# Fitting a nanobody to a greasy patch with charged edges

The site on this UPF0033 domain-containing protein posed a problem of mixed chemistry. Its largely helical surface placed proline, leucine, valine and methionine beside arginines and a glutamate, so a binder had to cover nonpolar groups without stranding charges away from water.

Target sequence: MAEQKVDVKGETCPVPLVEARKALRKAAPGDIVEIEGTHPASKKEIPMAVEALGLELVDIQEKNGVWTIKIRK

Starting nanobody (VHH): QVQLQESGGGLVQPGGSLRLSCAASGSISGIVVMGWYRQAPGKQREPVAISHASGSADYAEPVKGRFTISRDNAQNKVYLQMNSLKPEDTAVYYCWLYDILRDEESWGQGTQVTVSS

Here is the predicted structure of the unmutated complex.
């Protein structure tokens, strides 16, 4: 099981979503992709993409305006 | 494949208003992000307003309070209401769509907006 980290803090649409999709495209089945960002709309939109793709949303957290989303491919 | 067609651009005086329309056709999934970018002469293309799949909208700081994005999901159209236009809003405005399920980005041909006395 491999794990990738994607830092999109300070980025706004469409960068967080595009970078998340890039990482998920490169990941092997069973890999973990962790995305860290600050854009509120992307915090909502990335989980929608995860669900629509049939992937597992492992964890979603936020502290001090920085959110982290962990996805299993 | 999605095709985007903009309309509604033109010449307007400072303080005026324009409404841009963009029609999307082709194979579109049920989950898309749509919006507007612009490119002024000698500058990079920049986002103006984004209508997220969640229903929320984001605006670039220079246009907040003056521009409003909306969309008609039944007709696959997105609109940009541009009020209190300034000369610095002069640019080619591009419709943009990102199909989340297909991981596909589409661009329109652009419509010119000129704000001048």
């Amino acid at each position: 099981m491999a794990e990738q980290k994607v830092d999109v803090k300070g980025e706004t649409c469409p960068v967080p979503l595009v970078e998340a999709r890039k990482a998920l495209r490169k990941a092997a089945p069973g890999d973990i992709v962790e995305i860290e960002g600050t854009h509120p709309a992307s915090k909502k939109e990335i989980p929608m993409a995860v669900e629509a793709l049939g992937l597992e949303l492992v964890d979603i957290q936020e502290k001090n305006g920085v959110w982290t989303i962990k996805i299993r491919k | 494949q999605v095709q985007l067609q903009e309309s509604g651009g033109g010449l307007v005086q400072p303080g005026g208003s324009l409404r841009l329309s963009c029609a999307a056709s082709g194979s579109i999934s049920g989950i898309v992000v749509m919006g507007w970018y612009r490119q002024a002469p000698g500058k990079q293309r920049e986002p103006v307003a984004i209508s997220h799949a969640s229903g929320s909208a984001d605006y670039a700081e220079p246009v907040k309070g003056r521009f409003t994005i909306s969309r008609d999901n039944a007709q696959n159209k997105v609109y940009l209401q541009m009020n209190s236009l300034k000369p610095e809003d002069t640019a080619v405005y591009y419709c943009w769509l990102y199909d989340i399920l297909r991981d596909e980005e589409s661009w329109g041909q652009g419509t010119q907006v000129t704000v001048s006395s």

All structures and binding effects here were computed rather than measured, and may be mistaken. Numbering runs sequentially along each chain, not by an antibody scheme. Each mutant was compared with the parent sequence, meaning the best design up to that point, and all mutations were in the binder.

## 1. Ile50→Tyr + Tyr98→Ser

Predicted affinity was essentially unchanged by Ile50→Tyr + Tyr98→Ser, and the parent sequence stayed. Ile50 in CDR2 had rested against target Cys13, and Tyr98 in CDR3 against target Leu17. The mutant could not be placed reliably, leaving this tolerance unexplained.

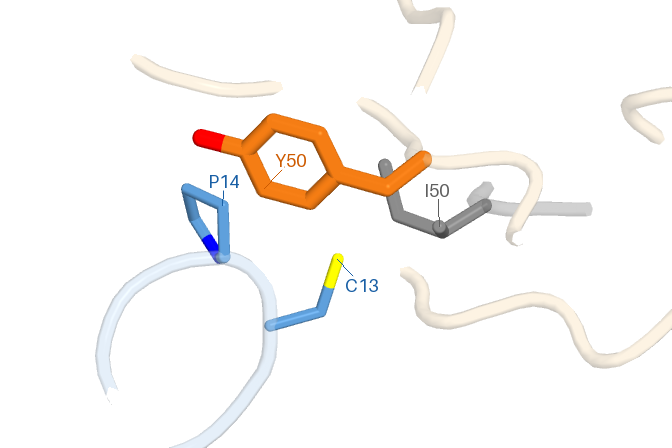
Ile50→Tyr is shown with the old side chain in gray, the new in orange, and target Cys13 and Pro14 in blue. Throughout, dashed lines are the polar contacts of just the one model drawn; a bond that most other predictions lack is treated as absent in the text.

## 2. Ser54→Pro + Trp96→Gln

Ser54→Pro + Trp96→Gln was computed to be unfavorable and was dropped. Ser54 in CDR2 had only grazed target Lys44 and Met48, while Trp96 in CDR3 covered target Pro14. Losing an aromatic face against proline may have hurt, but no dependable structure emerged and neither mutation was isolated.

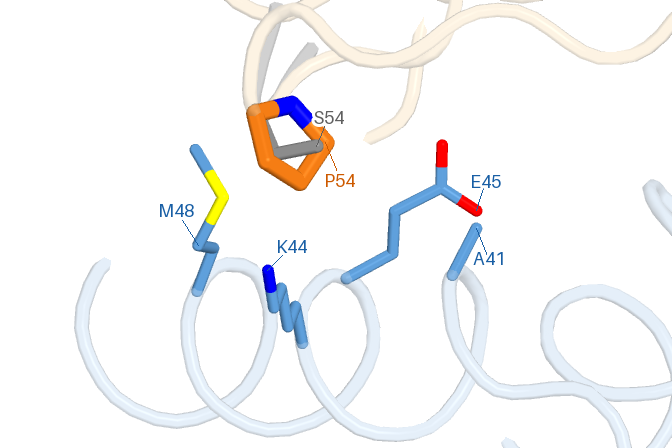
Ser54→Pro is shown with target Lys44, Glu45 and Met48.

## 3. Asp103→Tyr

With Asp103→Tyr in CDR3, predicted affinity fell. The aspartate had lain against target Arg21 and formed a salt bridge with target Arg25. The tyrosine's position was uncertain, but a neutral ring could not have preserved that charge pairing.

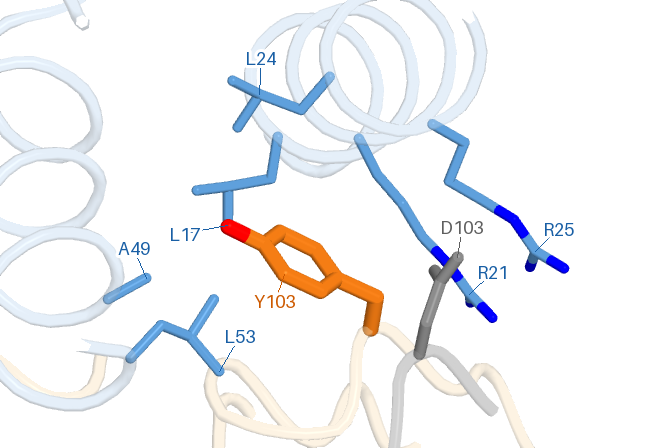
Asp103→Tyr is shown with target Leu17, Arg21 and Arg25.

## 4. Ser56→Arg

The CDR2 mutant Ser56→Arg was expected to be a weaker binder. Serine had merely brushed target Ala41, and the new geometry was unresolved. A long cation may have been unwelcome near target Lys44.

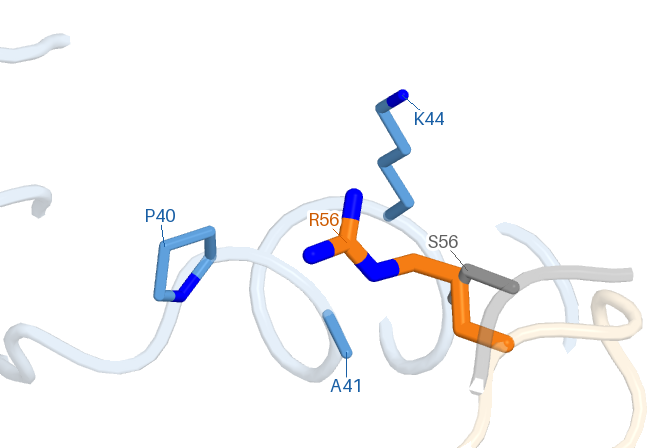
Ser56→Arg is shown with target Pro40, Ala41 and Lys44.

## 5. His52→Lys + Trp96→Tyr

The modelled interface deteriorated with His52→Lys + Trp96→Tyr. His52 in CDR2 had touched target Cys13, Ala41 and Glu45, hydrogen-bonding to the last, and Trp96 had covered target Pro14. Lysine could in principle pair with glutamate, and tyrosine remains aromatic, but without a trustworthy structure the cause stayed open.

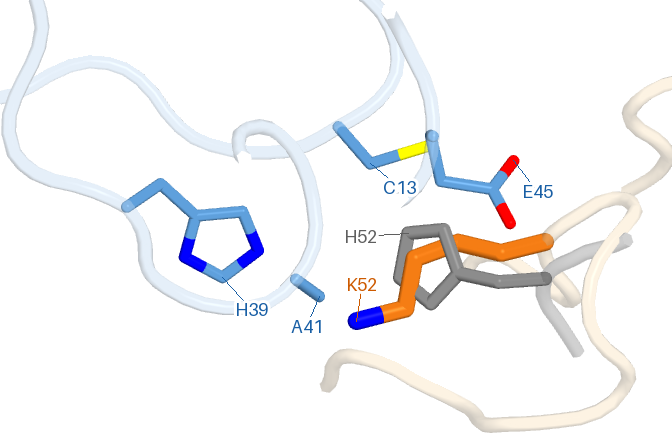
His52→Lys is shown with target Cys13, His39, Ala41 and Glu45.

## 6. Ala53→Pro

Predicted affinity rose sharply with Ala53→Pro in CDR2, and this mutant became the parent sequence. Alanine had contacted target Glu45 and hydrogen-bonded to it through the backbone. Proline, which lacks an amide hydrogen, made no lasting target contact.

Binder Tyr37, Pro47 and Ile50 now closed on target Pro14. Meanwhile, binder His52 lost its contact with target Ala41 and its hydrogen bond to Glu45, and binder Tyr98 left target Leu17. The benefit was probably indirect, with a stiffer loop seating the nanobody differently.

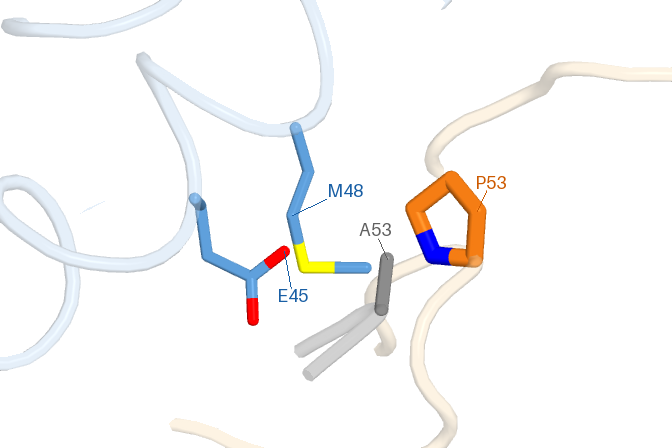
Ala53→Pro is shown with target Glu45 and Met48.

## 7. His52→Glu

His52→Glu left predicted affinity about level and was not kept. Glutamate retained contact with target Cys13 and Glu45, bringing like charges together. Binder Ser56 lost a hydrogen bond to Glu45, and binder Pro47 left target Pro14. New contacts from binder Ile100 to target Leu17 and binder Leu101 to target Ala52 may have compensated.

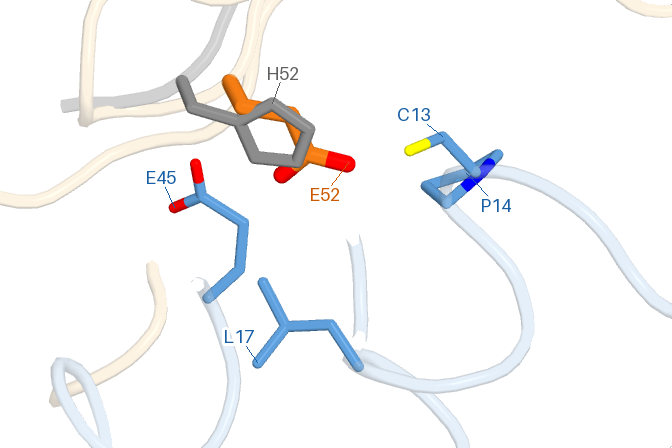
His52→Glu is shown with target Cys13, Pro14, Leu17 and Glu45.

## 8. Ser54→Arg

Ser54→Arg was computed to be strongly unfavorable. In the parent sequence, this serine hydrogen-bonded to target Glu45 and lay against target Met48. The mutant had no reliable placement, but a small hydroxyl apparently suited this spot better than a bulky complementary charge.

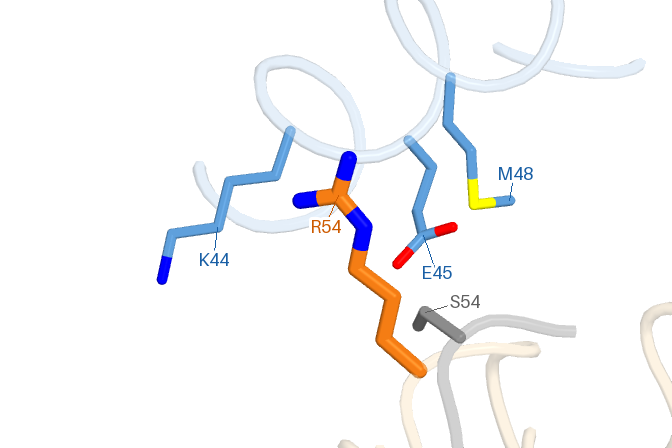
Ser54→Arg is shown with target Lys44, Glu45 and Met48.

## 9. Asp103→Ser

Predicted affinity was far lower for Asp103→Ser. Aspartate had nestled against target Arg21 and Arg25, forming a salt bridge with the latter. Serine is also small and polar, so the missing charge was the likely cause, although the new arrangement was uncertain.

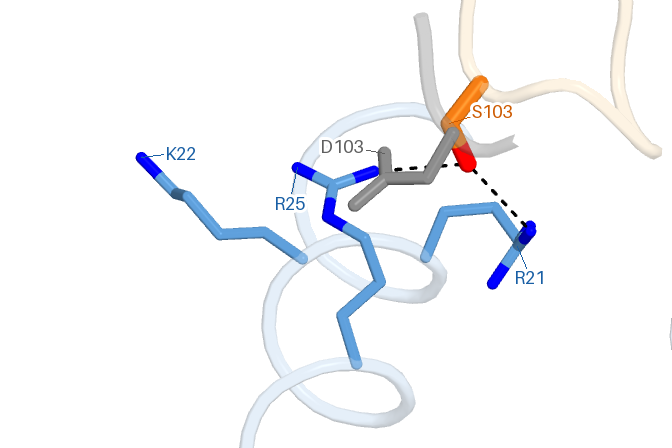
Asp103→Ser is shown with target Arg21, Lys22 and Arg25.

## 10. Ser56→Tyr + Asp103→Arg

Ser56→Tyr + Asp103→Arg was expected to give a much weaker binder. The pair replaced both a hydrogen-bond partner of target Glu45 and the salt-bridge partner of target Arg25. No credible complex emerged; crowding by tyrosine and repulsion between arginines were both plausible.

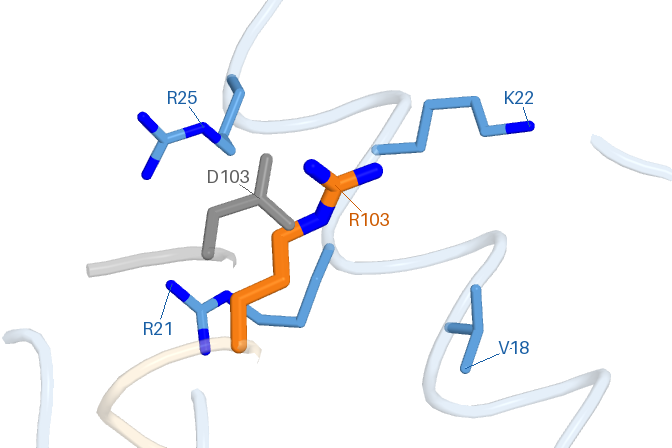
Asp103→Arg is shown with target Val18, Arg21, Lys22 and Arg25.

## 11. Tyr98→Gln

Tyr98→Gln lowered predicted affinity. The ring had spanned target Val18 and Arg21, whereas glutamine reached only Val18. Binder Tyr37, Pro47 and Ile50 also withdrew from target Pro14. Binder Ile31 and Val33 gained contact with target Met48 and Cys13, respectively, and binder His52 regained its hydrogen bond to target Glu45, but these apparently did not repay the lost packing.

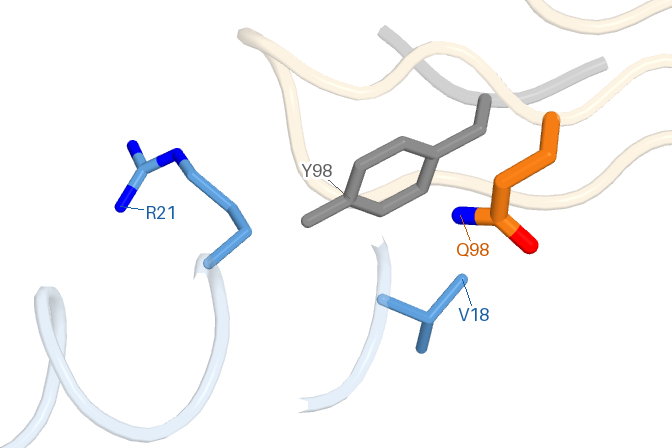
Tyr98→Gln is shown with target Val18 and Arg21.

## 12. Val33→Asn + Arg102→Glu

With Val33→Asn + Arg102→Glu, the modelled interface deteriorated severely. Val33 in CDR1 had only skimmed target Leu17, as Arg102 in CDR3 had target Arg21. Such light contacts did not explain the loss, and the mutant's geometry was unsettled. A polar amide beside leucine was one possible cost.

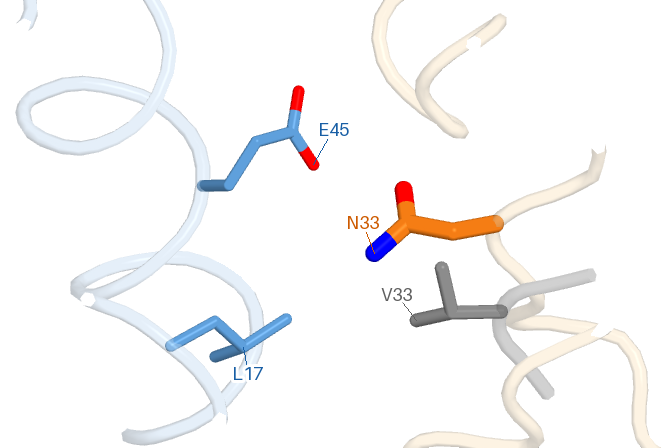
Val33→Asn is shown with target Leu17 and Glu45.

## 13. Val33→Ile + His52→Asn

The modelled interface improved with Val33→Ile + His52→Asn, and both were carried forward. The larger isoleucine reached target Pro14 and Leu17, while asparagine kept contact with target Glu45 but gave up Cys13. Binder Leu101 gained target Ala52, although binder Tyr37 and Pro47 left Pro14. Fuller nonpolar packing at position 33 may have helped, but neither mutation was tested alone.

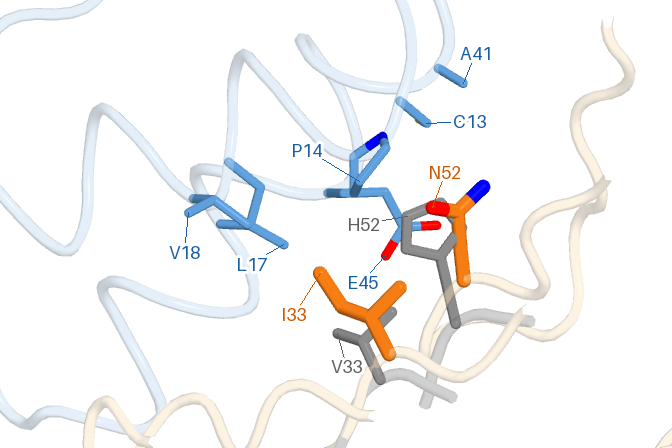
Val33→Ile and His52→Asn are shown with target Cys13, Pro14, Leu17 and Glu45.

## 14. Pro53→Ala + Asp103→Ser

Predicted affinity fell steeply with Pro53→Ala + Asp103→Ser. Alanine recovered its backbone hydrogen bond to target Glu45, but serine lacked the salt bridge to target Arg25 and scarcely reached Arg21. Binder Ile33 left target Pro14, binder Ser54 left target Met48, and binder Ser56 lost its bond to Glu45. Asp103→Ser alone had been very costly earlier, so the share due to losing proline was unclear.

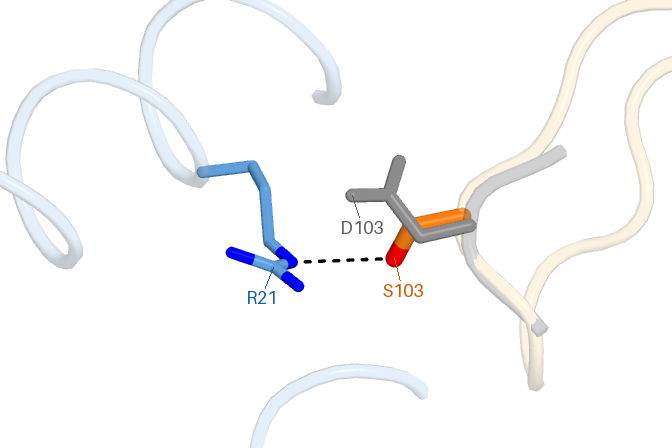
Asp103→Ser is shown with target Arg21, the old binder overlaid on the new pose.

## 15. Pro53→Gly + Asp103→Ala

Pro53→Gly + Asp103→Ala was computed to be highly unfavorable. Proline had grazed target Glu45, and glycine held no stable contact. Alanine touched target Arg21 and Arg25 without a salt bridge, suggesting that contact could not replace charge, though a looser CDR2 may also have contributed. Binder Asn52 gained a hydrogen bond to Glu45 as Ser54 lost one, and binder Ile33 left target Pro14.

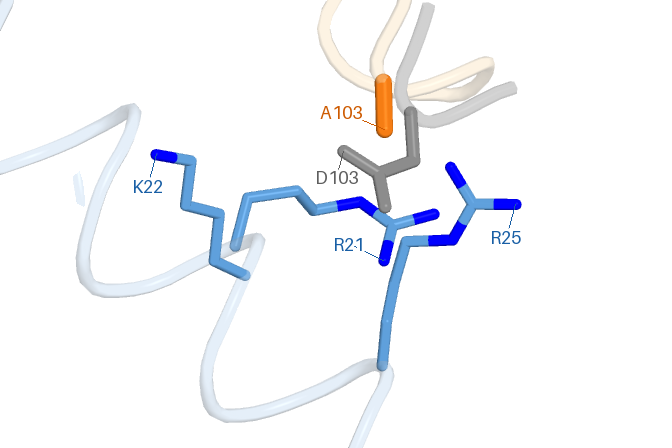
Asp103→Ala is shown with target Arg21, Lys22 and Arg25.

## 16. Ile33→Met + Asp58→His

Predicted affinity was higher for Ile33→Met + Asp58→His, which became the parent sequence. Methionine kept isoleucine's contacts with target Pro14 and Leu17. In CDR2, histidine stayed against target Cys13 but lacked aspartate's hydrogen bond to target His39. These contacts did not explain the gain, which could have come from either mutation.

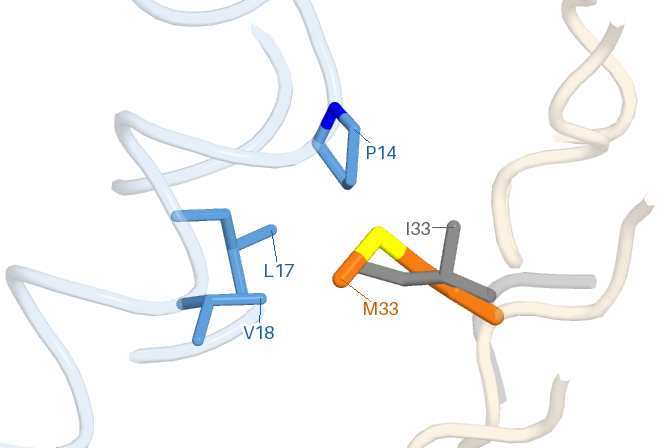
Ile33→Met is shown with target Pro14, Leu17 and Val18.

## 17. Trp96→Phe

The Trp96→Phe mutant was expected to be a weaker binder and was not kept. Tryptophan had bridged target Pro14 and Val18, while phenylalanine reached only Pro14. Binder Tyr37 gained contact with Pro14 and binder His58 with target His39, but the broader indole ring appeared to matter more.

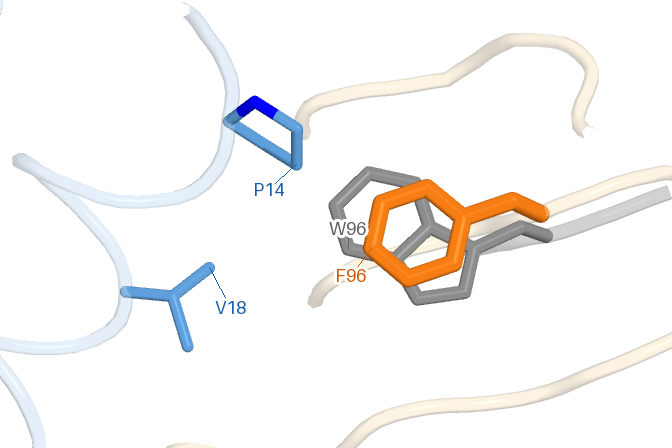
Trp96→Phe is shown with target Pro14 and Val18.

## The resulting design and what the target favors

The best design was mutant 16, carrying Val33→Met + His52→Asn + Ala53→Pro + Asp58→His relative to the start. Its predicted affinity was far higher than the starting nanobody's, and its interface was modelled with moderate confidence.

Final sequence: QVQLQESGGGLVQPGGSLRLSCAASGSISGIVMMGWYRQAPGKQREPVAISNPSGSAHYAEPVKGRFTISRDNAQNKVYLQMNSLKPEDTAVYYCWLYDILRDEESWGQGTQVTVSS

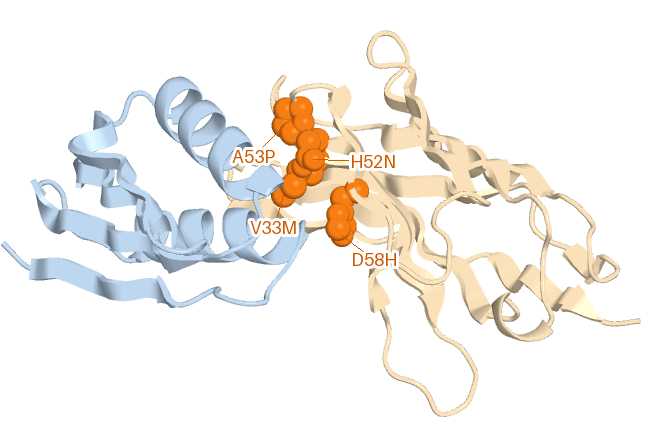
The final complex is shown with the target in pale blue, the binder in pale orange, and side chains differing from the start as orange spheres.

The predictions favored broad nonpolar cover over target Pro14, Leu17 and Val18. The binder supplied it with the large aromatics Trp96 and Tyr98 and with methionine or isoleucine at position 33, supported by Pro47, Ile50 and Ile100. In CDR2 they favored Pro53, probably for loop shape, and small hydrogen-bond donors at 54 and 56 facing target Glu45. Binder Asn52 and His58 arrived in favorable pairs, so their individual value remained unknown. In CDR3, Asp103 paired with target Arg25, while the backbones of binder Ile100 and Leu101 hydrogen-bonded to target Arg21.

The changes to avoid in the binder, according to the predictions, were removing the negative charge at 103, putting arginine in place of either serine at 54 or 56, shrinking the ring at 96, and trading the ring at 98 for glutamine.